Researcher: The target is a DUF3168 domain-containing protein from Sphingomonas, or possibly one domain of it: MTDLTGAVQRALFAALSPVGGLPPVYSEVPIGANDLPEYPFTLLGDDQVTEVGGKDASIEEHTVAIHVIYQSTTKLTVRAAQDLVKGALHLQPITAAGAKLSNPTFQSGNLVLMDDGATYVGTQNFKLFAQPAG

The starting minibinder has 71 residues: DEEELSEDEEYFRELLALARRVAKRRGLDVDEYVRPFARVLEKIENGEASREDYREFGNYLEFVLEHLEAQ

A model of the two together, with the target as the first chain:
């Protein structure tokens, strides 16, 4: 009954949105004029879900990608943003109505310069566990 | 240092033991709940677990215990 994926998304949004120094947070790529992304931005990416716990499995394991995406910048700027994301999430409590959530843990990350030679995509994967609150 | 790791390890072992007892009382299989950390359990058995491994697994065990106690 509870939409745990929605709750995880809302909790991550709430945790990242107030972080000074991060680009604005979106759940979808922000498209502006001329059908182009509005750089820079922070993106709540894919959420992969696996059930945990035998017959009474009501815990979901979520692996969520967080992207920071910049154009015409430096690697140092993007890595600083990734450090801010990790600081806000790794072993930090996050909340959303309708769910009990474990503190997320950082799993992996990378930083890629796209073929256009100008767009950096930083990706970090976090794992957390969710269950219905009621 | 070695004393800090020992303290983190001792706390972790107390958490795991408690989770096993609670799961057993409830007729639940604790192995199904700790499966996401099976690799970390192997590292612990081999003496290879880092302080971070214990913290992350402990963080999860606290969540599991809260879940089981709220039933």
């Amino acid at each position: 009954m509870t939409d745990l994926t929605g709750a995880v998304q809302r909790a991550l949004f709430a945790a990242l949105s107030p972080v000074g120094g991060l680009p604005p947070v979106y759940s979808e790529v922000p498209i502006g004029a001329n059908d182009l992304p509005e750089y820079p931005f922070t993106l709540l990416g894919d959420d992969q879900v696996t059930e945990v716990g035998g017959k009474d499995a009501s815990i979901e394991e979520h692996t969520v990608a967080i992207h920071v995406i910049y154009q015409s910048t430096t690697k140092l700027t993007v890595r600083a943003a990734q450090d801010l994301v990790k600081g806000a999430l790794h072993l930090q409590p996050i909340t959303a109505a309708g769910a009990k959530l474990s503190n997320p843990t950082f799993q992996s990350g990378n930083l890629v310069l796209m073929d256009d030679g100008a767009t950096y995509v930083g990706t970090q994967n976090f794992k957390l566990f969710a269950q219905p609150a009621g | 240092d070695e004393e800090e790791l020992s303290e983190d390890e001792e706390y972790f072992r107390e958490l795991l033991a408690l989770a096993r007892r609670v799961a057993k009382r409830r007729g639940l299989d604790v192995d199904e709940y700790v499966r996401p950390f099976a690799r970390v359990l192997e590292k612990i058995e081999n003496g290879e677990a880092s302080r971070e491994d214990y913290r992350e697994f402990g963080n999860y065990l606290e969540f599991v215990l809260e879940h089981l106690e709220a039933q």

Where does it sit?

Modeller: Across several target strands and adjoining loops, including hydrophobic I59, L91 and F129. All structures and binding outcomes here come from computation, not measurement. Each round alters the parent, the best binder so far.

Researcher: Would E to Q at positions 52 and 56, with F to V at 63, make binding worse or better?

Modeller: Far worse, by prediction. In the parent's fourth helix, E52 and E56 contact target H90, while F63 nestles among target residues including I59, L101 and F129. The variant cannot be placed reliably. Losing the ring may matter, but no substitution is isolated.

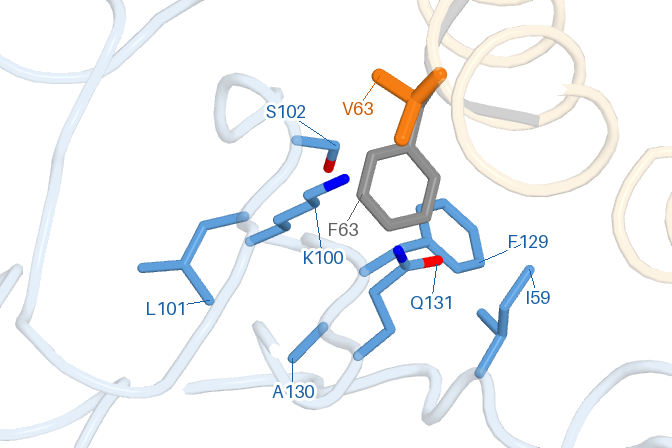
F to V at 63, overlaid on the parent's pose near target I59, L101 and F129, with the old side chain gray, the new orange and the target blue. Only one of the repeated predictions is pictured each time, with dashes for its possible hydrogen bonds; only those that persist from model to model count as bonds in the text.

Researcher: Should F to V at position 37 with N to Y at 59 weaken binding?

Modeller: Yes, much weaker binding is anticipated. The parent's loop residue F37 touches target F129, and its N59 hydrogen-bonds to target N103's backbone and side chain. Tyrosine probably cannot reproduce that geometry, though the variant's placement is uncertain.

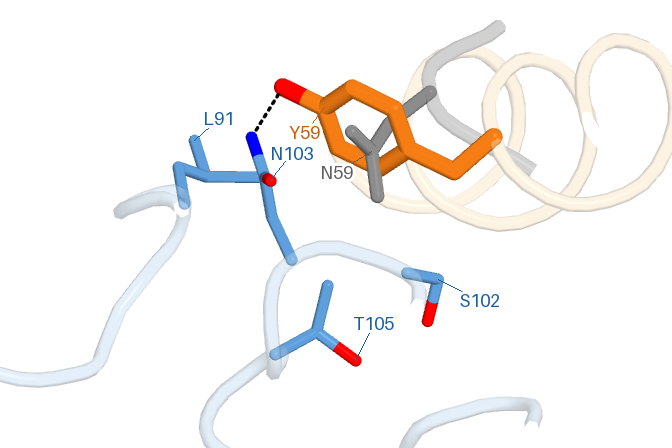
N to Y at 59, near target L91 and N103.

Researcher: Are N to Q at position 59, Y to V at 60 and F to Y at 63 neutral together?

Modeller: No, they are predicted to be very detrimental, leaving no dependable pose. The parent's Y60 and F63 both lean on target F129, so the substitutions may disrupt an aromatic cluster.

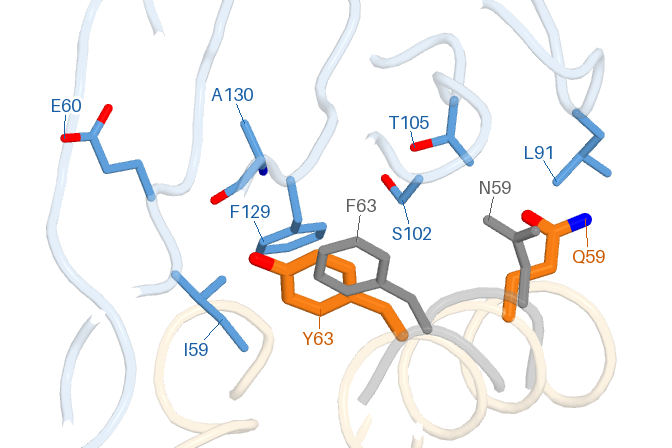
F to Y at 63 and N to Q at 59, overlaid on the parent's pose near target I59, L91 and F129.

Researcher: Is the binder improved by E to K at position 32 with E to L at 56?

Modeller: Apparently not; modelled binding worsens greatly. The parent's E32, in helix two, lies against target G53 and G54, and its E56 against target H90 and T105. Both acids go, but without a trustworthy pose the cause stays open.

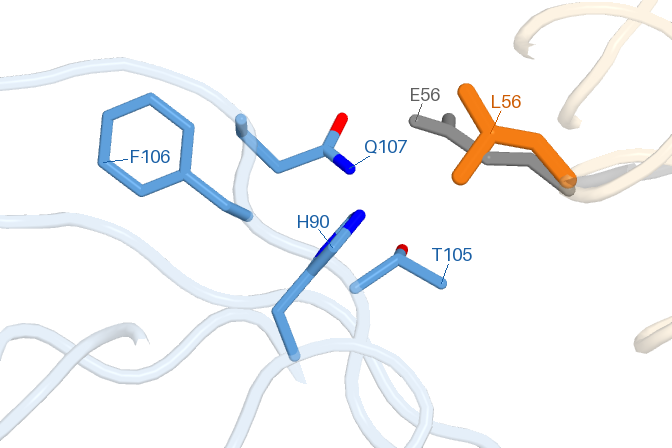
E to L at 56, near target H90 and T105.

Researcher: Would E to R at positions 32 and 52 hurt or help?

Modeller: Hurt badly, the predictions say. Both charges reverse, and the glutamate that hydrogen-bonds to target H90 is replaced. Where the arginines would settle is unclear.

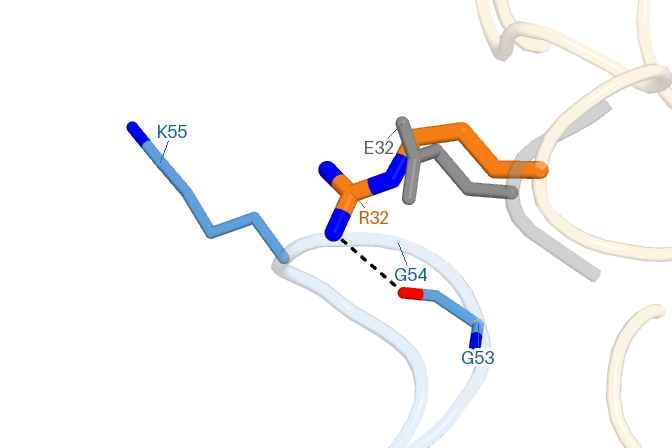
E to R at 32, near target G53, G54 and K55.

Researcher: Would you expect weaker binding from E to D at position 32 with P to H at 36?

Modeller: Yes, weaker binding is expected, with uncertain placement. The parent's P36 rests on target V52, E61 and F129. Its compact, rigid ring may both fit there and shape the binder's loop.

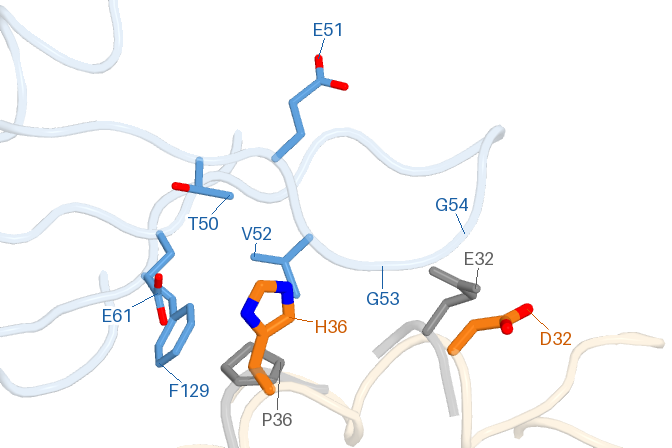
P to H at 36 and E to D at 32, near target V52, G53 and F129.

Researcher: Is N to Y at position 59 with F to Y at 63 neutral?

Modeller: No, it is computed to be detrimental, and no clear pose emerges. Tyrosine may be too bulky beside target N103, while at binder position 63 it could bury a hydroxyl in a largely nonpolar patch.

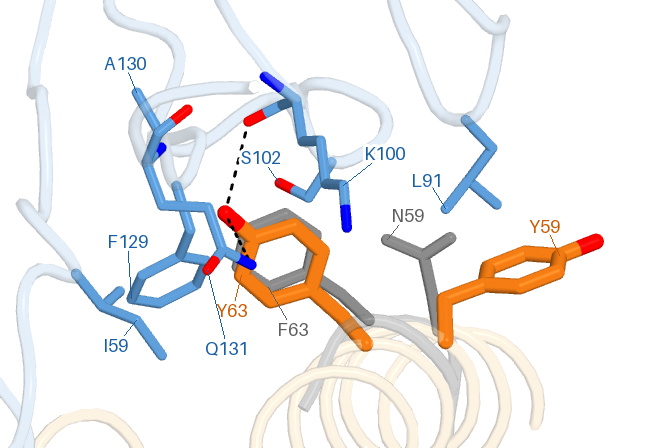
F to Y at 63 and N to Y at 59, near target I59, L91 and F129.

Researcher: Do F to Y at position 37, E to D at 66 and A to E at 70 improve the binder?

Modeller: In the predictions, yes, and all three carry forward. Binder Y37 keeps target F129 and adds target K127. Binder positions 66 and 70, which only grazed target K100, now both form salt bridges with it, so charge pairing plausibly contributes.

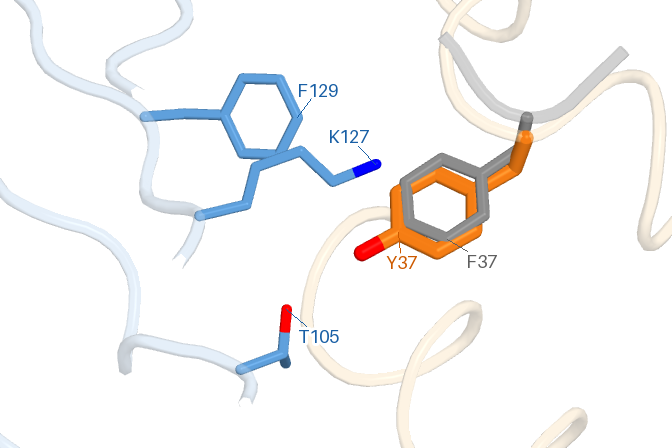
F to Y at 37, near target K127 and F129.

Researcher: Is binding worse or better with E to Q at position 32, Y to L at 37 and E to R at 70?

Modeller: Far worse, as modelled. Binder L37 loses target F129, and R70 puts a positive charge beside target K100 in place of a salt bridge. New hydrogen bonds from binder Q32 and R70 to the target's backbone apparently cannot compensate.

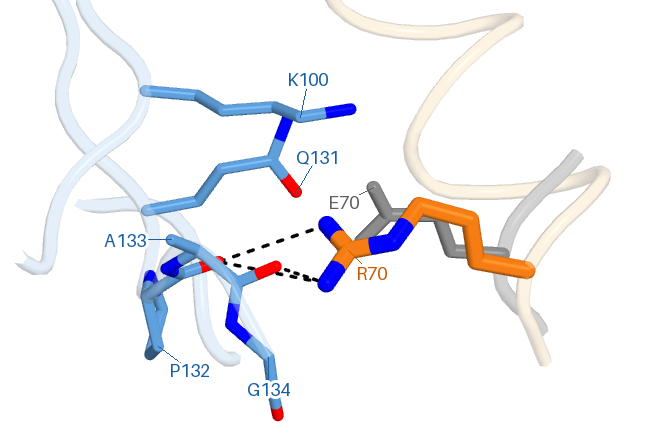
E to R at 70, near target K100 and A133.

Researcher: Should Y to M at position 33 with E to M at 56 bind less well than the parent?

Modeller: Yes, a large drop is anticipated. Binder M56 retains target H90 and T105, while M33 keeps target G53 but loses target I59. That suggests, without proving, that the missing ring matters.

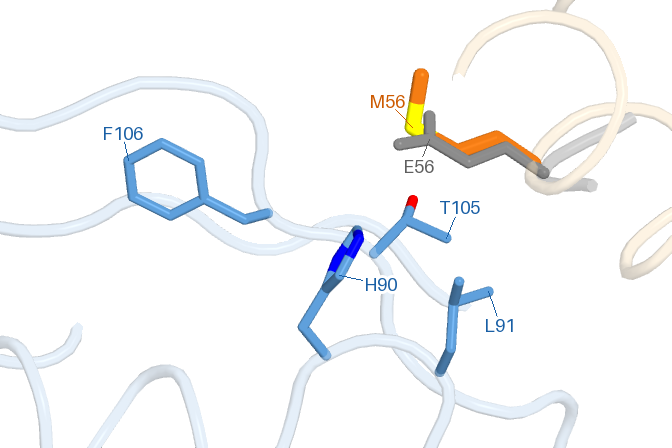
E to M at 56, near target H90 and T105.

Researcher: Is combining Y to R at position 37, E to L at 52 and E to D at 70 neutral?

Modeller: No, predicted binding falls sharply, with no reliable placement. Arginine could repel target K127, where tyrosine packed, and the shorter aspartate might struggle to reach target K100.

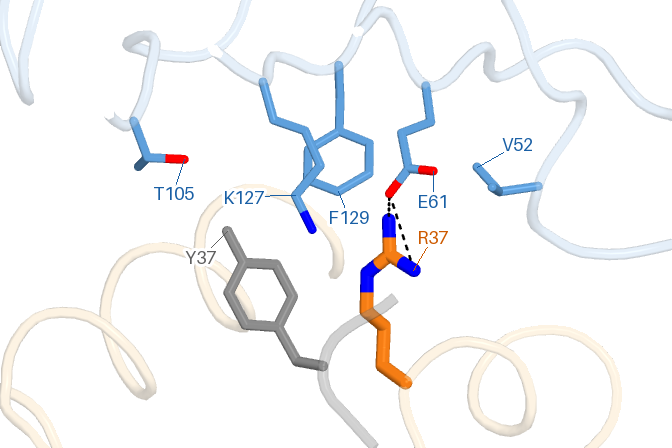
Y to R at 37, near target K127 and F129.

Researcher: Is the binder improved by A to S at position 17 with R to K at 20 and 26?

Modeller: It appears so computationally, and this becomes the parent. These first-helix residues have no lasting target contact before or after. Elsewhere, binder P36 and E70 lose some packing, so the contacts do not explain the gain.

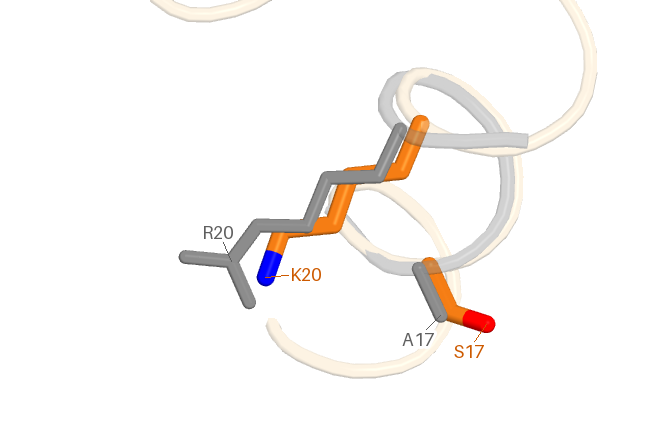
A to S at 17 and R to K at 20, with no target residue close enough to draw.

Researcher: Would E to D at position 56 with F to L at 63 make binding worse or better?

Modeller: Much worse, by prediction. Binder L63 loses target K100, L101 and S102, while D56 trades target H90 and T105 for a salt bridge with target K127. The binder shifts, taking its P36 off target F129. Leucine may be too small an anchor.

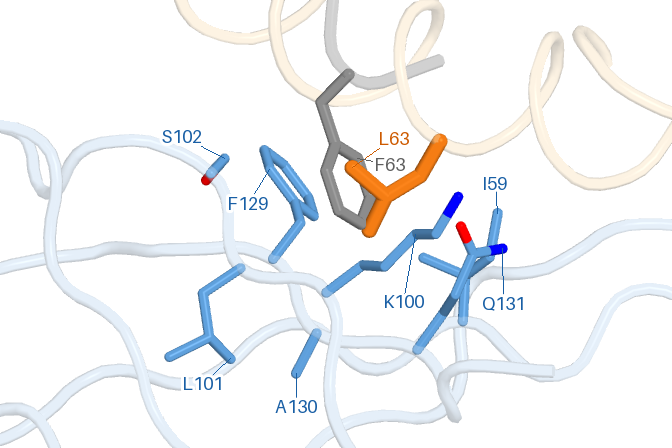
F to L at 63, near target I59, L101 and F129.

Researcher: Would you anticipate weaker binding from S to T at position 50 with H to F at 67?

Modeller: No, better binding is anticipated, and both are kept. Binder position 50 makes no steady contact either way. F67 gives up histidine's hydrogen bond to target Q131 but extends its packing from target I59 and Q131 to A57 and S58, plausibly a worthwhile trade. Binder Y33 also leaves target I59 and hydrogen-bonds to target A57's backbone.

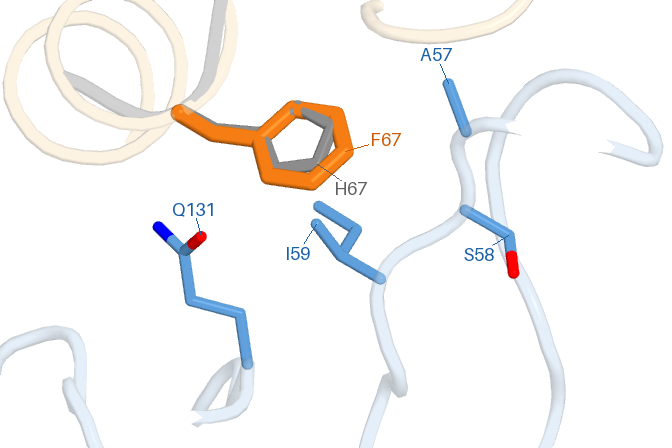
H to F at 67, near target A57, S58, I59 and Q131.

Researcher: Is R to L at position 55 with V to L at 64 neutral?

Modeller: No, it is predicted to be beneficial, and both carry forward. Binder L55 only brushes target L91, where arginine packed. L64 now just reaches target I59, which binder Y60 leaves. These contacts explain little, though leucine favors helices more than valine does and might steady helix four.

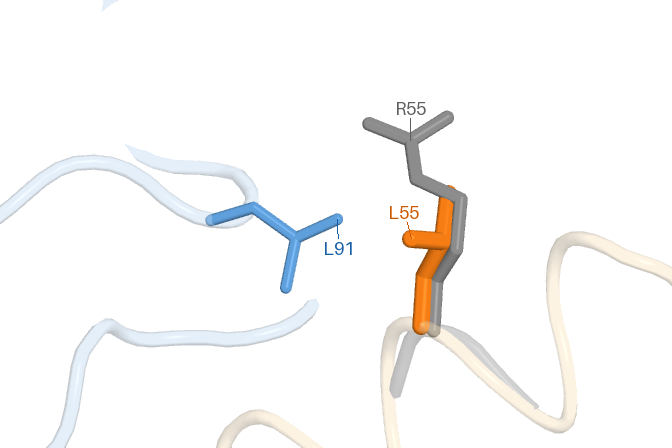
R to L at 55, near target L91.

Researcher: Do F to E at position 63 and F to K at 67 improve the binder?

Modeller: Apparently not; computed binding worsens greatly and the pose becomes uncertain. Both parent rings cover target I59 and its neighbors, where burying charges is probably costly.

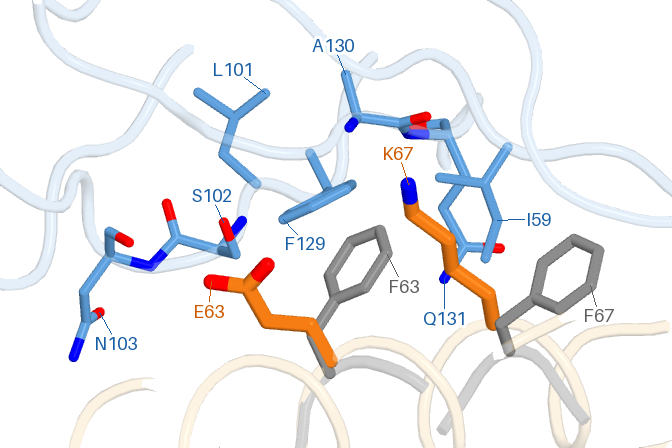
F to E at 63 and F to K at 67, overlaid on the parent's pose near target I59, F129 and Q131.

Researcher: Which design is best overall?

Modeller: The one from round fifteen, which also carries the substitutions of rounds eight, twelve and fourteen. It is predicted to bind far better than the start, with a confidently modelled interface: DEEELSEDEEYFRELLSLAKRVAKRKGLDVDEYVRPYARVLEKIENGEATREDYLEFGNYLEFLLDFLEEQ

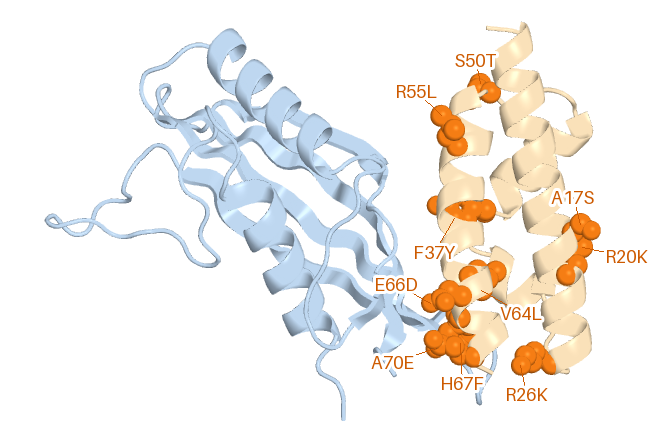
The final complex, with the target pale blue, the binder pale orange and side chains that differ from the start as orange spheres.

Researcher: What does this target want from a binder?

Modeller: The predictions favor phenylalanines at binder positions 63 and 67 over the patch around target I59, with binder P36, Y37 and Y60 gathered on target F129. Around that core, they favor binder N59 hydrogen-bonding to target N103, binder E32 and Y33 against the target's G53 loop, and binder E56 beside target H90 and T105. Acids at 66 and 70 suit target K100.

They disfavor designs that replace F63, lose the rings at 33 or 37, enlarge N59, or put positive charge near target K100 or K127. Because substitutions always came in groups, each single-position preference remains an inference.